A tryptophan on one of the target's helices is the landmark of this binding site, lying among hydrophobic side chains with acidic residues and a lysine nearby. The target is the thiopeptide-type bacteriocin biosynthesis domain-containing protein of Muribaculum intestinale, possibly a single domain of it, and its partner is a 69-residue minibinder. All structures and binding effects described here are computed, and none is measured.

Target sequence: MNASYHLCAIMIKQKFIPGEEWLYLKIYLPATKADELVASLHKTMTPLERQGLIDRWFFIRYTDPQFHIRLRVHLGDPENNIGAVIFAVKNMILKHPVAGTVDKVMLDTYVRELDRYGGNNIVACEAFFHEDSKHISRLLGCGHTEETLWQCALSFVVHILDICKSTNNDRLEFVTGISRQMMSSTGLDNEDARTLNAKFRENRTAINQWLDEKACGKKFEFNSEMTELSRKIAKKYPECIPSLIHMHCNRLFRMNQRICEAVVYYFLTKYYRPRIALGKMG

Starting binder: SIQERYDALMVERNALLARVQALEARMRAAGDDDPDSPMGRELRDLEGRFQIVANKAALPYFILRNLGD

A model of the two together, with the target as the first chain:
């Protein structure tokens, strides 16, 4: 056995330079135009996927310090197809509705966060990001109002916890722990918590109706692929589930993503509290 | 009210932003681009305080847009 070569074939590849299987583009534009770009990505990537030029893509909103969209595209045959994919992205950028808004586009090395996503579990996570990116880019292109986005995030978390946790006690424990962390890290205090309590009470019936099975049919729901991937990911490396939720909120919310995510978790603590089993204590 | 809390936080946020911008201008005038210099450390502290207030203002903003006052 060539141990070095064989280990590379078994070990998960971490870095992809321009020309390898993952194409990574940073598209710099005003944050206020990002949703139009994301909707245009849906229209651009869908035909490329149908033609077999790409098999996965996802995006991330980021600032370093200039706002940009990080676009990552997987090609089975980069030698023959990378030029066509770059050309398609170029054509998208030069056309309505984003024509004239893009400051610059950069190629970069995609470095997988293997520790964060559990080594080779990253492949399932990338497939999950792909499904999430397709759904959100379609949603943003359909003219959804900002008012429904936080409700979609609530549904997303409830769906993934239904798959990944077996009891409401475990689901409550999960969201409570993260909510406490996020309130601390964002600087939201007890006065803010009291305000959120009041707003949850005002909206309790609507939130319960939205999240209960009968009301969720037309909202953001997991397709069979996301369900299977969630189950697989949670079995192998459940520690990355908060990162899947975080990236969903990153894609979904145009601005203030950390605060939006904090509110989602806080409301879910209130949603799950009356739904736990008290056990044998009296 | 939620609007009054938002307005108050935005006043505080804008005051911190002005202090950040003034310190940045002082650093440029002095040729100080060292993030660990005395002014560089002060800038990081002010930026951190600004971010906390900006985060806190984002909550009433979210509420006013999505849930109502």
């Amino acid at each position: 056995m060539n141990a070095s070569y064989h280990l590379c074939a078994i070990m998960i590849k971490q870095k992809f330079i321009p020309g390898e299987e993952w194409l990574y583009l940073k598209i710099y534009l005003p944050a206020t135009k990002a949703d139009e770009l994301v909707a245009s990505l849906h229209k651009t990537m869908t035909p490329l996927e149908r033609q077999g030029l790409i098999d996965r893509w996802f995006f991330i909103r980021y600032t370093d310090p200039q706002f940009h969209i990080r676009l990552r595209v997987h090609l089975g045959d980069p030698e023959n197809n990378i030029g066509a994919v770059i050309f398609a992205v170029k054509n998208m950028i030069l056309k309505h509705p984003v024509a004239g808004t893009v400051d610059k586009v950069m190629l970069d090395t995609y470095v997988r966060e293997l520790d964060r996503y559990g080594g080779n579990n990253i492949v399932a996570c990338e497939a999950f990001f792909h499904e999430d990116s397709k759904h959100i880019s379609r949603l943003l292109g359909c003219g959804h109002t900002e008012e429904t986005l936080w409700q979609c995030a609530l549904s997303f978390v409830v769906h993934i916890l239904d798959i990944c946790k077996s009891t409401n006690n475990d689901r409550l424990e999960f969201v409570t722990g993260i909510s406490r962390q996020m309130m601390s890290s964002t600087g939201l205090d007890n006065e803010d918590a009291r305000t959120l309590n009041a707003k949850f009470r005002e909206n309790r019936t609507a939130i319960n109706q939205w999240l209960d099975e009968k009301a969720c049919g037309k909202k953001f729901e997991f397709n069979s692929e996301m369900t299977e991937l969630s189950r697989k990911i949670a079995k192998k490396y459940p520690e990355c589930i908060p990162s899947l939720i975080h990236m969903h909120c990153n894609r979904l919310f145009r601005m203030n993503q950390r605060i939006c995510e904090a509110v989602v978790y806080y409301f879910l603590t209130k949603y799950y509290r009356p739904r736990i089993a008290l056990g044998k204590m009296g | 009210s939620i609007q009054e809390r938002y307005d108050a936080l935005m006043v505080e946020r804008n005051a911190l932003l002005a202090r950040v911008q003034a310190l940045e201008a002082r650093m440029r005038a002095a040729g100080d681009d060292d993030p660990d210099s005395p002014m560089g450390r002060e800038l990081r502290d002010l930026e951190g305080r600004f971010q906390i207030v900006a985060n806190k203002a984002a909550l009433p903003y979210f509420i006013l847009r999505n849930l109502g006052d």

The binder engages mainly through its second helix, which runs past the target's Ile259 to that tryptophan, Trp150. Each mutant is made from, and compared with, the working design, meaning the best so far. Replaced residues always belong to the binder.

Phenylalanine in place of Ile52, with alanine in place of Phe62, is predicted to strongly disfavor complex formation. Ile52 has no stable contact beforehand, whereas Phe62 rests against the target's Trp150, Cys260 and Val263. The mutant cannot be placed reliably. Shrinking an aromatic ring to a methyl group plausibly leaves that hydrophobic patch uncovered, although added bulk at position 52 may contribute.

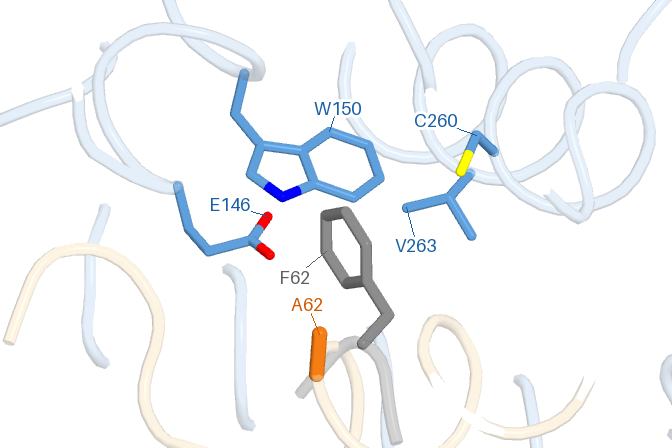
Alanine in place of Phe62, with the old side chain gray, the new one orange and the target's Glu146, Trp150, Cys260 and Val263 blue. Each close-up shows one of several predicted models, with close polar atoms joined by dashes; the text counts only contacts that most of the models share.

Glutamine in place of both Arg19 and Met39 gives predicted binding on par with the working design, which is retained. Neither position engages the target steadily before or after, consistent with the lack of a net effect.

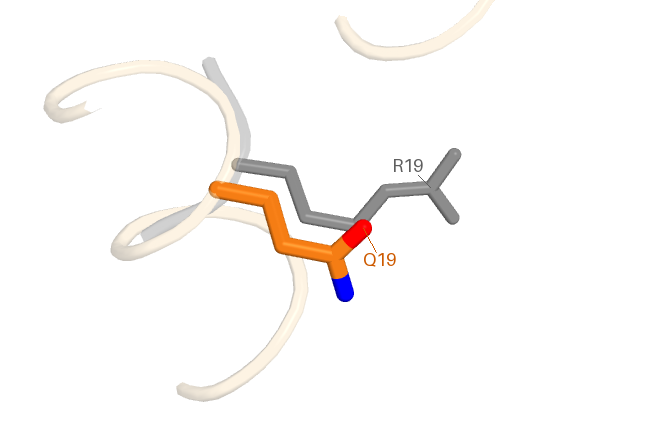
Glutamine in place of Arg19, with no target residue near enough to draw.

With asparagine in place of Arg65 and tryptophan in place of Asn66, the interface is expected to bind far worse. Arg65 originally forms a salt bridge with the target's Glu146, and Asn66 lies against Trp150. No dependable arrangement emerges for the mutant. The lost charge, crowding by the large indole ring, or both could be responsible.

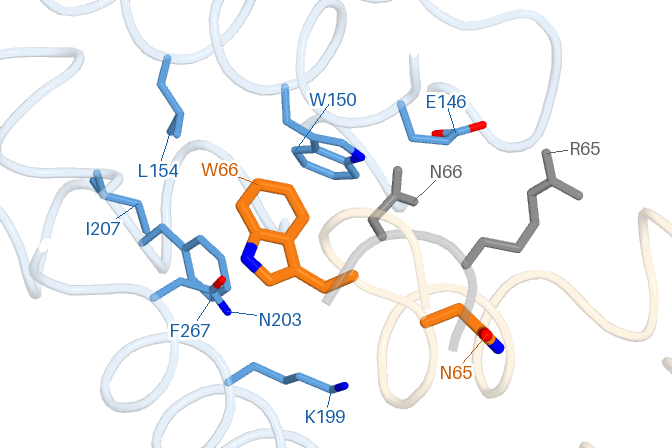
Asparagine in place of Arg65 and tryptophan in place of Asn66, near target residues including Glu146, Trp150 and Phe267.

Glutamate in place of Ile2 and valine in place of Ile52 yield a binder modelled to grip about as firmly as the working design. Ile2 grazes the target's Thr195 and Lys199, and glutamate grazes only Thr195. Position 52 has no lasting contact with either side chain. Little seems to be gained or lost, and neither replacement is kept.

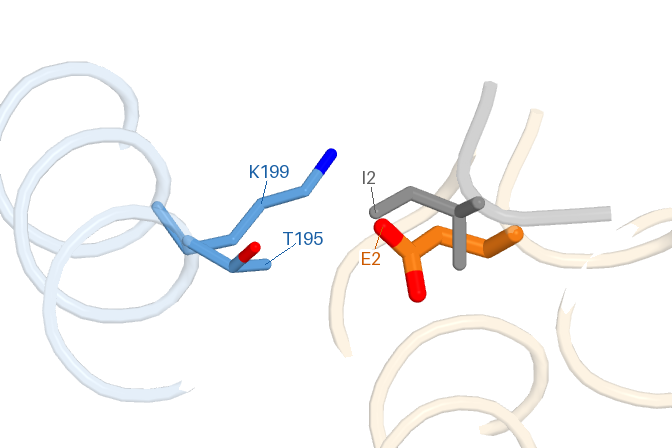
Glutamate in place of Ile2, beside the target's Thr195 and Lys199.

For tyrosine in place of Asn55 and glutamate in place of Asp69, the computed binding outlook is strongly negative. Asn55 sits just within reach of the target's Thr186 and Ile259, while the terminal Asp69 brushes Lys199. The mutant's position is uncertain, so it is only an inference that tyrosine needs more room than this spot offers.

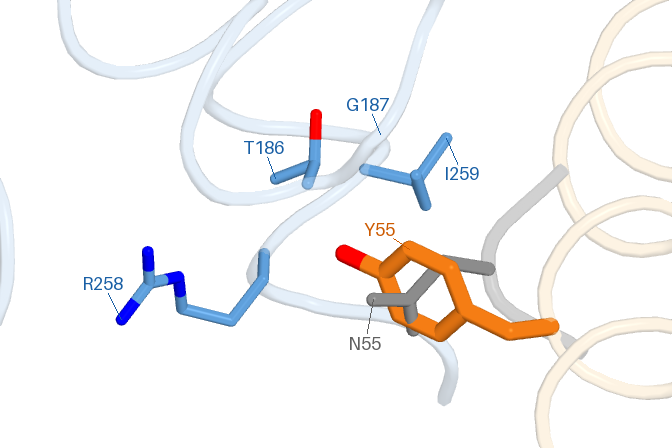
Tyrosine in place of Asn55, with the target's Thr186, Gly187, Arg258 and Ile259.

Histidine in place of Asn55, again with glutamate in place of Asp69, is predicted to disfavor complex formation. His55 settles against the target's Ile259 and the Glu69 backbone hydrogen-bonds to Lys199. However, the binder's Lys56 loses its hydrogen bond to the target's Gly187 backbone and its salt bridge with Asp192, which may outweigh those gains. Since this mutant and the previous one differ only at position 55, histidine appears less disruptive there than the larger tyrosine.

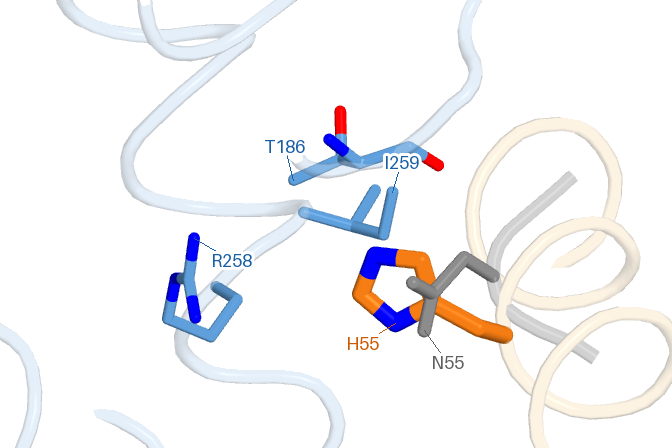
Histidine in place of Asn55, with the target's Thr186, Arg258 and Ile259.

Glutamine in place of Met39 and alanine in place of Val53 give a binder predicted to be far tighter, and it becomes the working design. Neither position holds a steady target contact before or after, so contacts do not explain the gain. Alanine suits a helix better than the β-branched valine and may stabilize the binding helix. Gln39 has already appeared in a neutral pair, but neither replacement is tested alone.

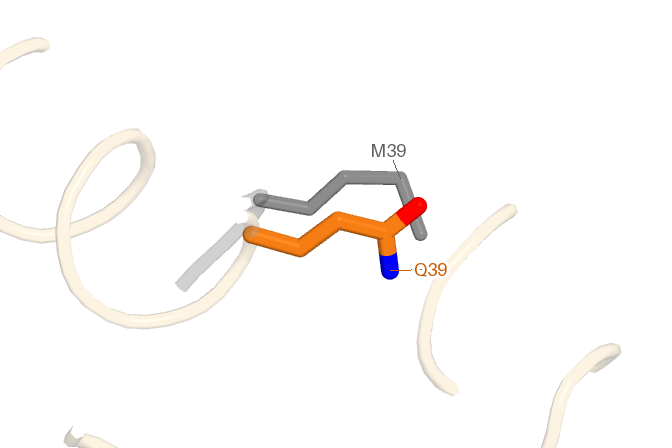
Glutamine in place of Met39, with no target residue within drawing distance.

With glutamine in place of Arg19 and alanine in place of Gln51, the modelled interface binds worse. Old and new residues alike lack stable contact with the target. An effect on the binder's own fold is possible, but the cause is unresolved.

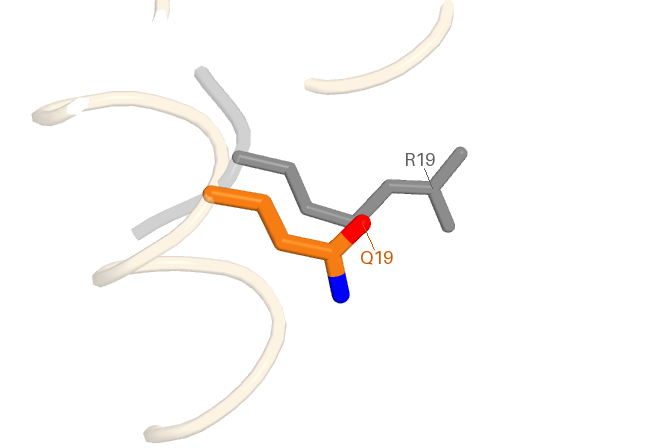
Glutamine in place of Arg19, too far from the target for any of its residues to appear.

Isoleucine in place of Leu67 and glutamine in place of Gly68 yield a binder expected to grip much less firmly. Leu67 nestles among the target's Trp150, Lys199 and Phe267, and the Gly68 backbone hydrogen-bonds to Lys199. The mutant has no well-defined binding mode. Isoleucine branches closer to the backbone and may fit poorly, while glutamine may resist a conformation that glycine readily adopts at the helix end.

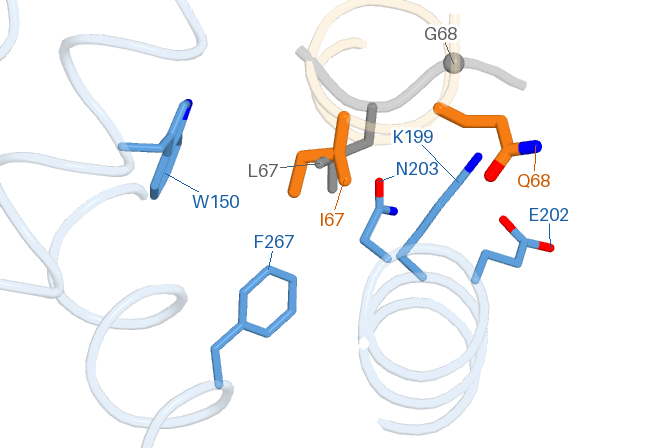
Isoleucine in place of Leu67 and glutamine in place of Gly68, near target residues including Trp150, Lys199 and Phe267.

For serine in place of Arg5 and glutamate in place of Ile52, the predicted outlook for binding is sharply negative. In the working design, Arg5 forms salt bridges with the target's Glu191 and Asp192, and Ile52 skims Ser185, Thr186 and Gly187. The new contacts cannot be assigned with confidence. Both replacements make the binder more negative near an acidic stretch of the target, suggesting an electrostatic penalty.

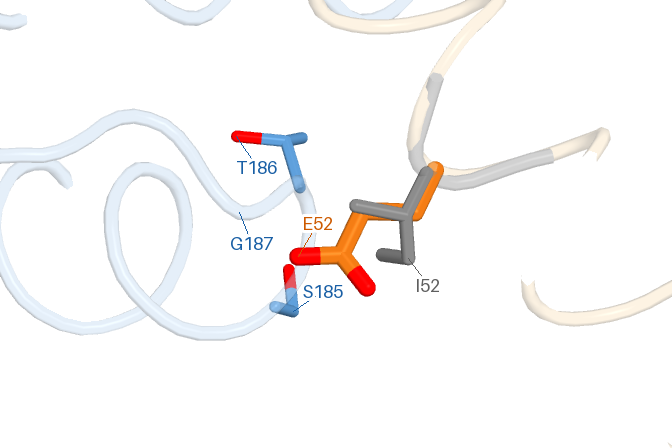
Glutamate in place of Ile52, with the mutant laid onto the earlier design's pose beside the target's Ser185, Thr186 and Gly187.

Methionine in place of Lys56, with tyrosine in place of Leu59, is computed to weigh heavily against complex formation. Lys56 pairs with the target's Asp189 and Asp192, and Leu59 fits among Leu188, Asp192, Leu196 and Ile259. The mutant finds no convincing orientation. Methionine cannot form the salt bridges and tyrosine may overfill the leucine's space, but their effects cannot be separated.

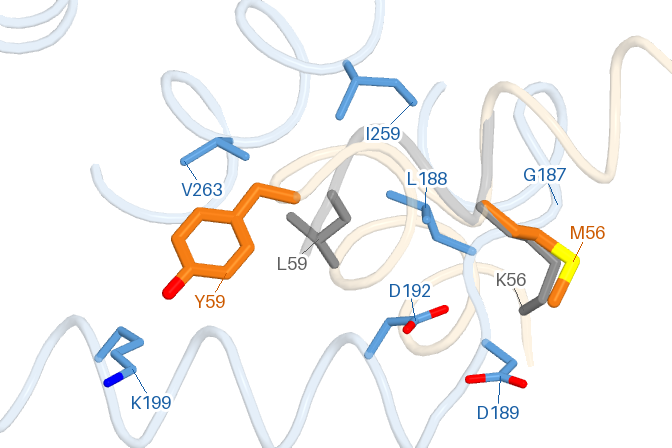
Methionine in place of Lys56 and tyrosine in place of Leu59, overlaid on the earlier design's pose near target residues including Leu188, Asp189, Asp192 and Ile259.

Arginine in place of Glu47 and methionine in place of Pro60 make for tighter predicted binding, and both are carried forward. Position 47 remains without a steady partner, while Met60 lightly touches the target's Asp192, which proline does not engage. The binder's Arg5 and Lys56 also gain packing against Glu191 and Asp192, respectively. Proline lacks the amide hydrogen needed for helical hydrogen bonding, so its removal may regularize the helix, though the added positive charge could also help.

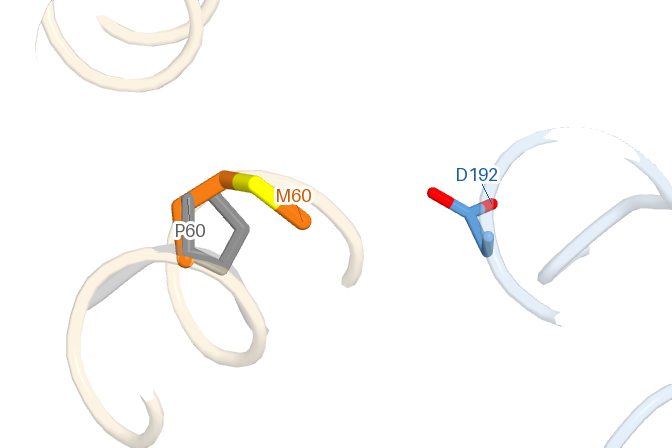
Methionine in place of Pro60, next to the target's Asp192.

With lysine in place of Leu59 and glutamate in place of Asp69, the interface is predicted to bind far worse. Beforehand, Leu59 occupies its largely hydrophobic site and the Asp69 backbone hydrogen-bonds to the target's Lys199. Afterwards, the geometry is too uncertain to read. Burying a charge among the target's Leu188, Leu196 and Ile259 would probably be costly, although the lysine is not tested alone.

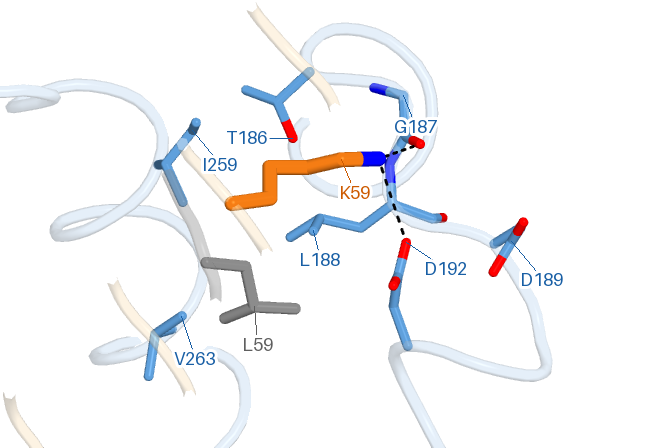
Lysine in place of Leu59, among target residues including Leu188, Asp192, Ile259 and Val263.

Lysine in place of Arg65 and glutamate in place of Asp69 yield a binder computed to grip about as firmly as the working design, which stays unchanged. Lys65 does not maintain the salt bridge to the target's Glu146, while Glu69 preserves the backbone hydrogen bond to Lys199. That salt bridge therefore seems dispensable here. Glu69 also seems tolerated, pointing toward positions 55 and 59 in the earlier mutants that contain it.

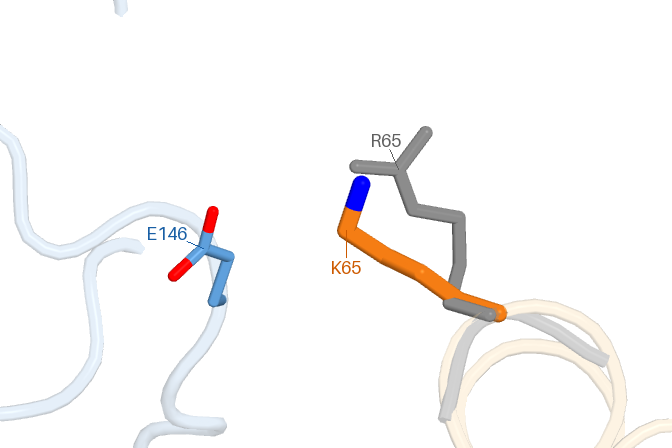
Lysine in place of Arg65, with the target's Glu146.

For tyrosine in place of Arg5 and tryptophan in place of Gly68, the modelled binding outlook is negative. Tyr5 gives up the salt bridges to the target's Glu191 and Asp192 and only brushes the latter. Trp68 exchanges the backbone hydrogen bond to Lys199 for packing against Glu147, Gln151, Asn203, Ala206 and Ile207. Elsewhere, the binder's Met60 gains packing with the target's Thr195, and Phe62 trades Cys260 for Leu196 and Phe267, while Lys56 and Asn66 lose their packing against Asp192 and Trp150, respectively. The added contacts apparently fail to repay those lost.

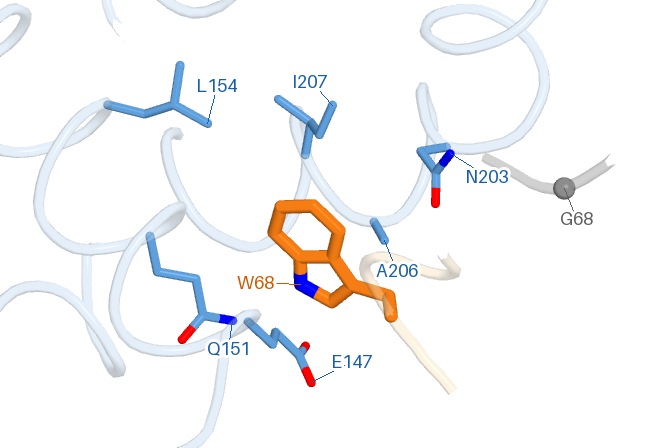
Tryptophan in place of Gly68, with the old binder laid onto the new pose near the target's Glu147, Gln151, Leu154, Asn203, Ala206 and Ile207.

The best design overall carries glutamine in place of Met39, arginine in place of Glu47, alanine in place of Val53 and methionine in place of Pro60. It is predicted to bind far better than the start, through a confidently modelled interface.

Final binder: SIQERYDALMVERNALLARVQALEARMRAAGDDDPDSPQGRELRDLRGRFQIAANKAALMYFILRNLGD

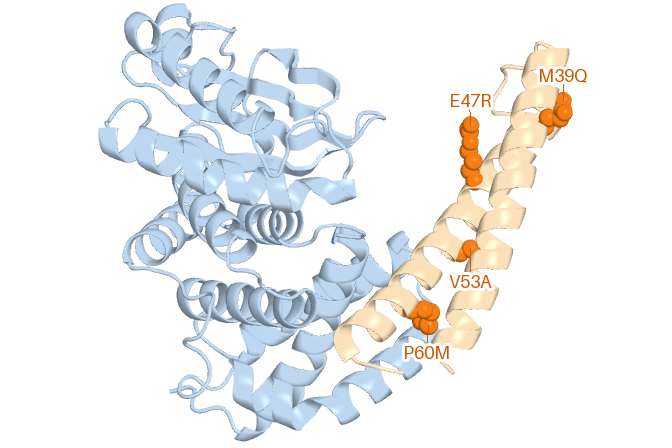
The whole final complex, with the target pale blue, the binder pale orange and the side chains that differ from the start as orange spheres.

For this target, the predictions favor a helix presenting closely fitted hydrophobic side chains: Leu59 against the target's Leu188, Leu196 and Ile259, and Phe62 and Leu67 against Trp150, supported by the binder's Ala58 and Ile63. They favor positive charges at binder positions 5 and 56, facing the target's Asp189, Glu191 and Asp192, along with compact asparagines at 55 and 66 and a tail whose backbone at Gly68 and Asp69 reaches the target's Lys199. Helix-friendly residues at 53 and 60 accompany the predicted gains, as do Gln39 and Arg47, despite little or no target contact. Because replacements come in pairs, individual preferences remain inferences. On that basis, the predictions argue against shrinking Phe62, putting a charge or a larger ring at 59, making the binder more negative near the acidic stretch, or introducing bulky aromatics at 55, 66 or 68.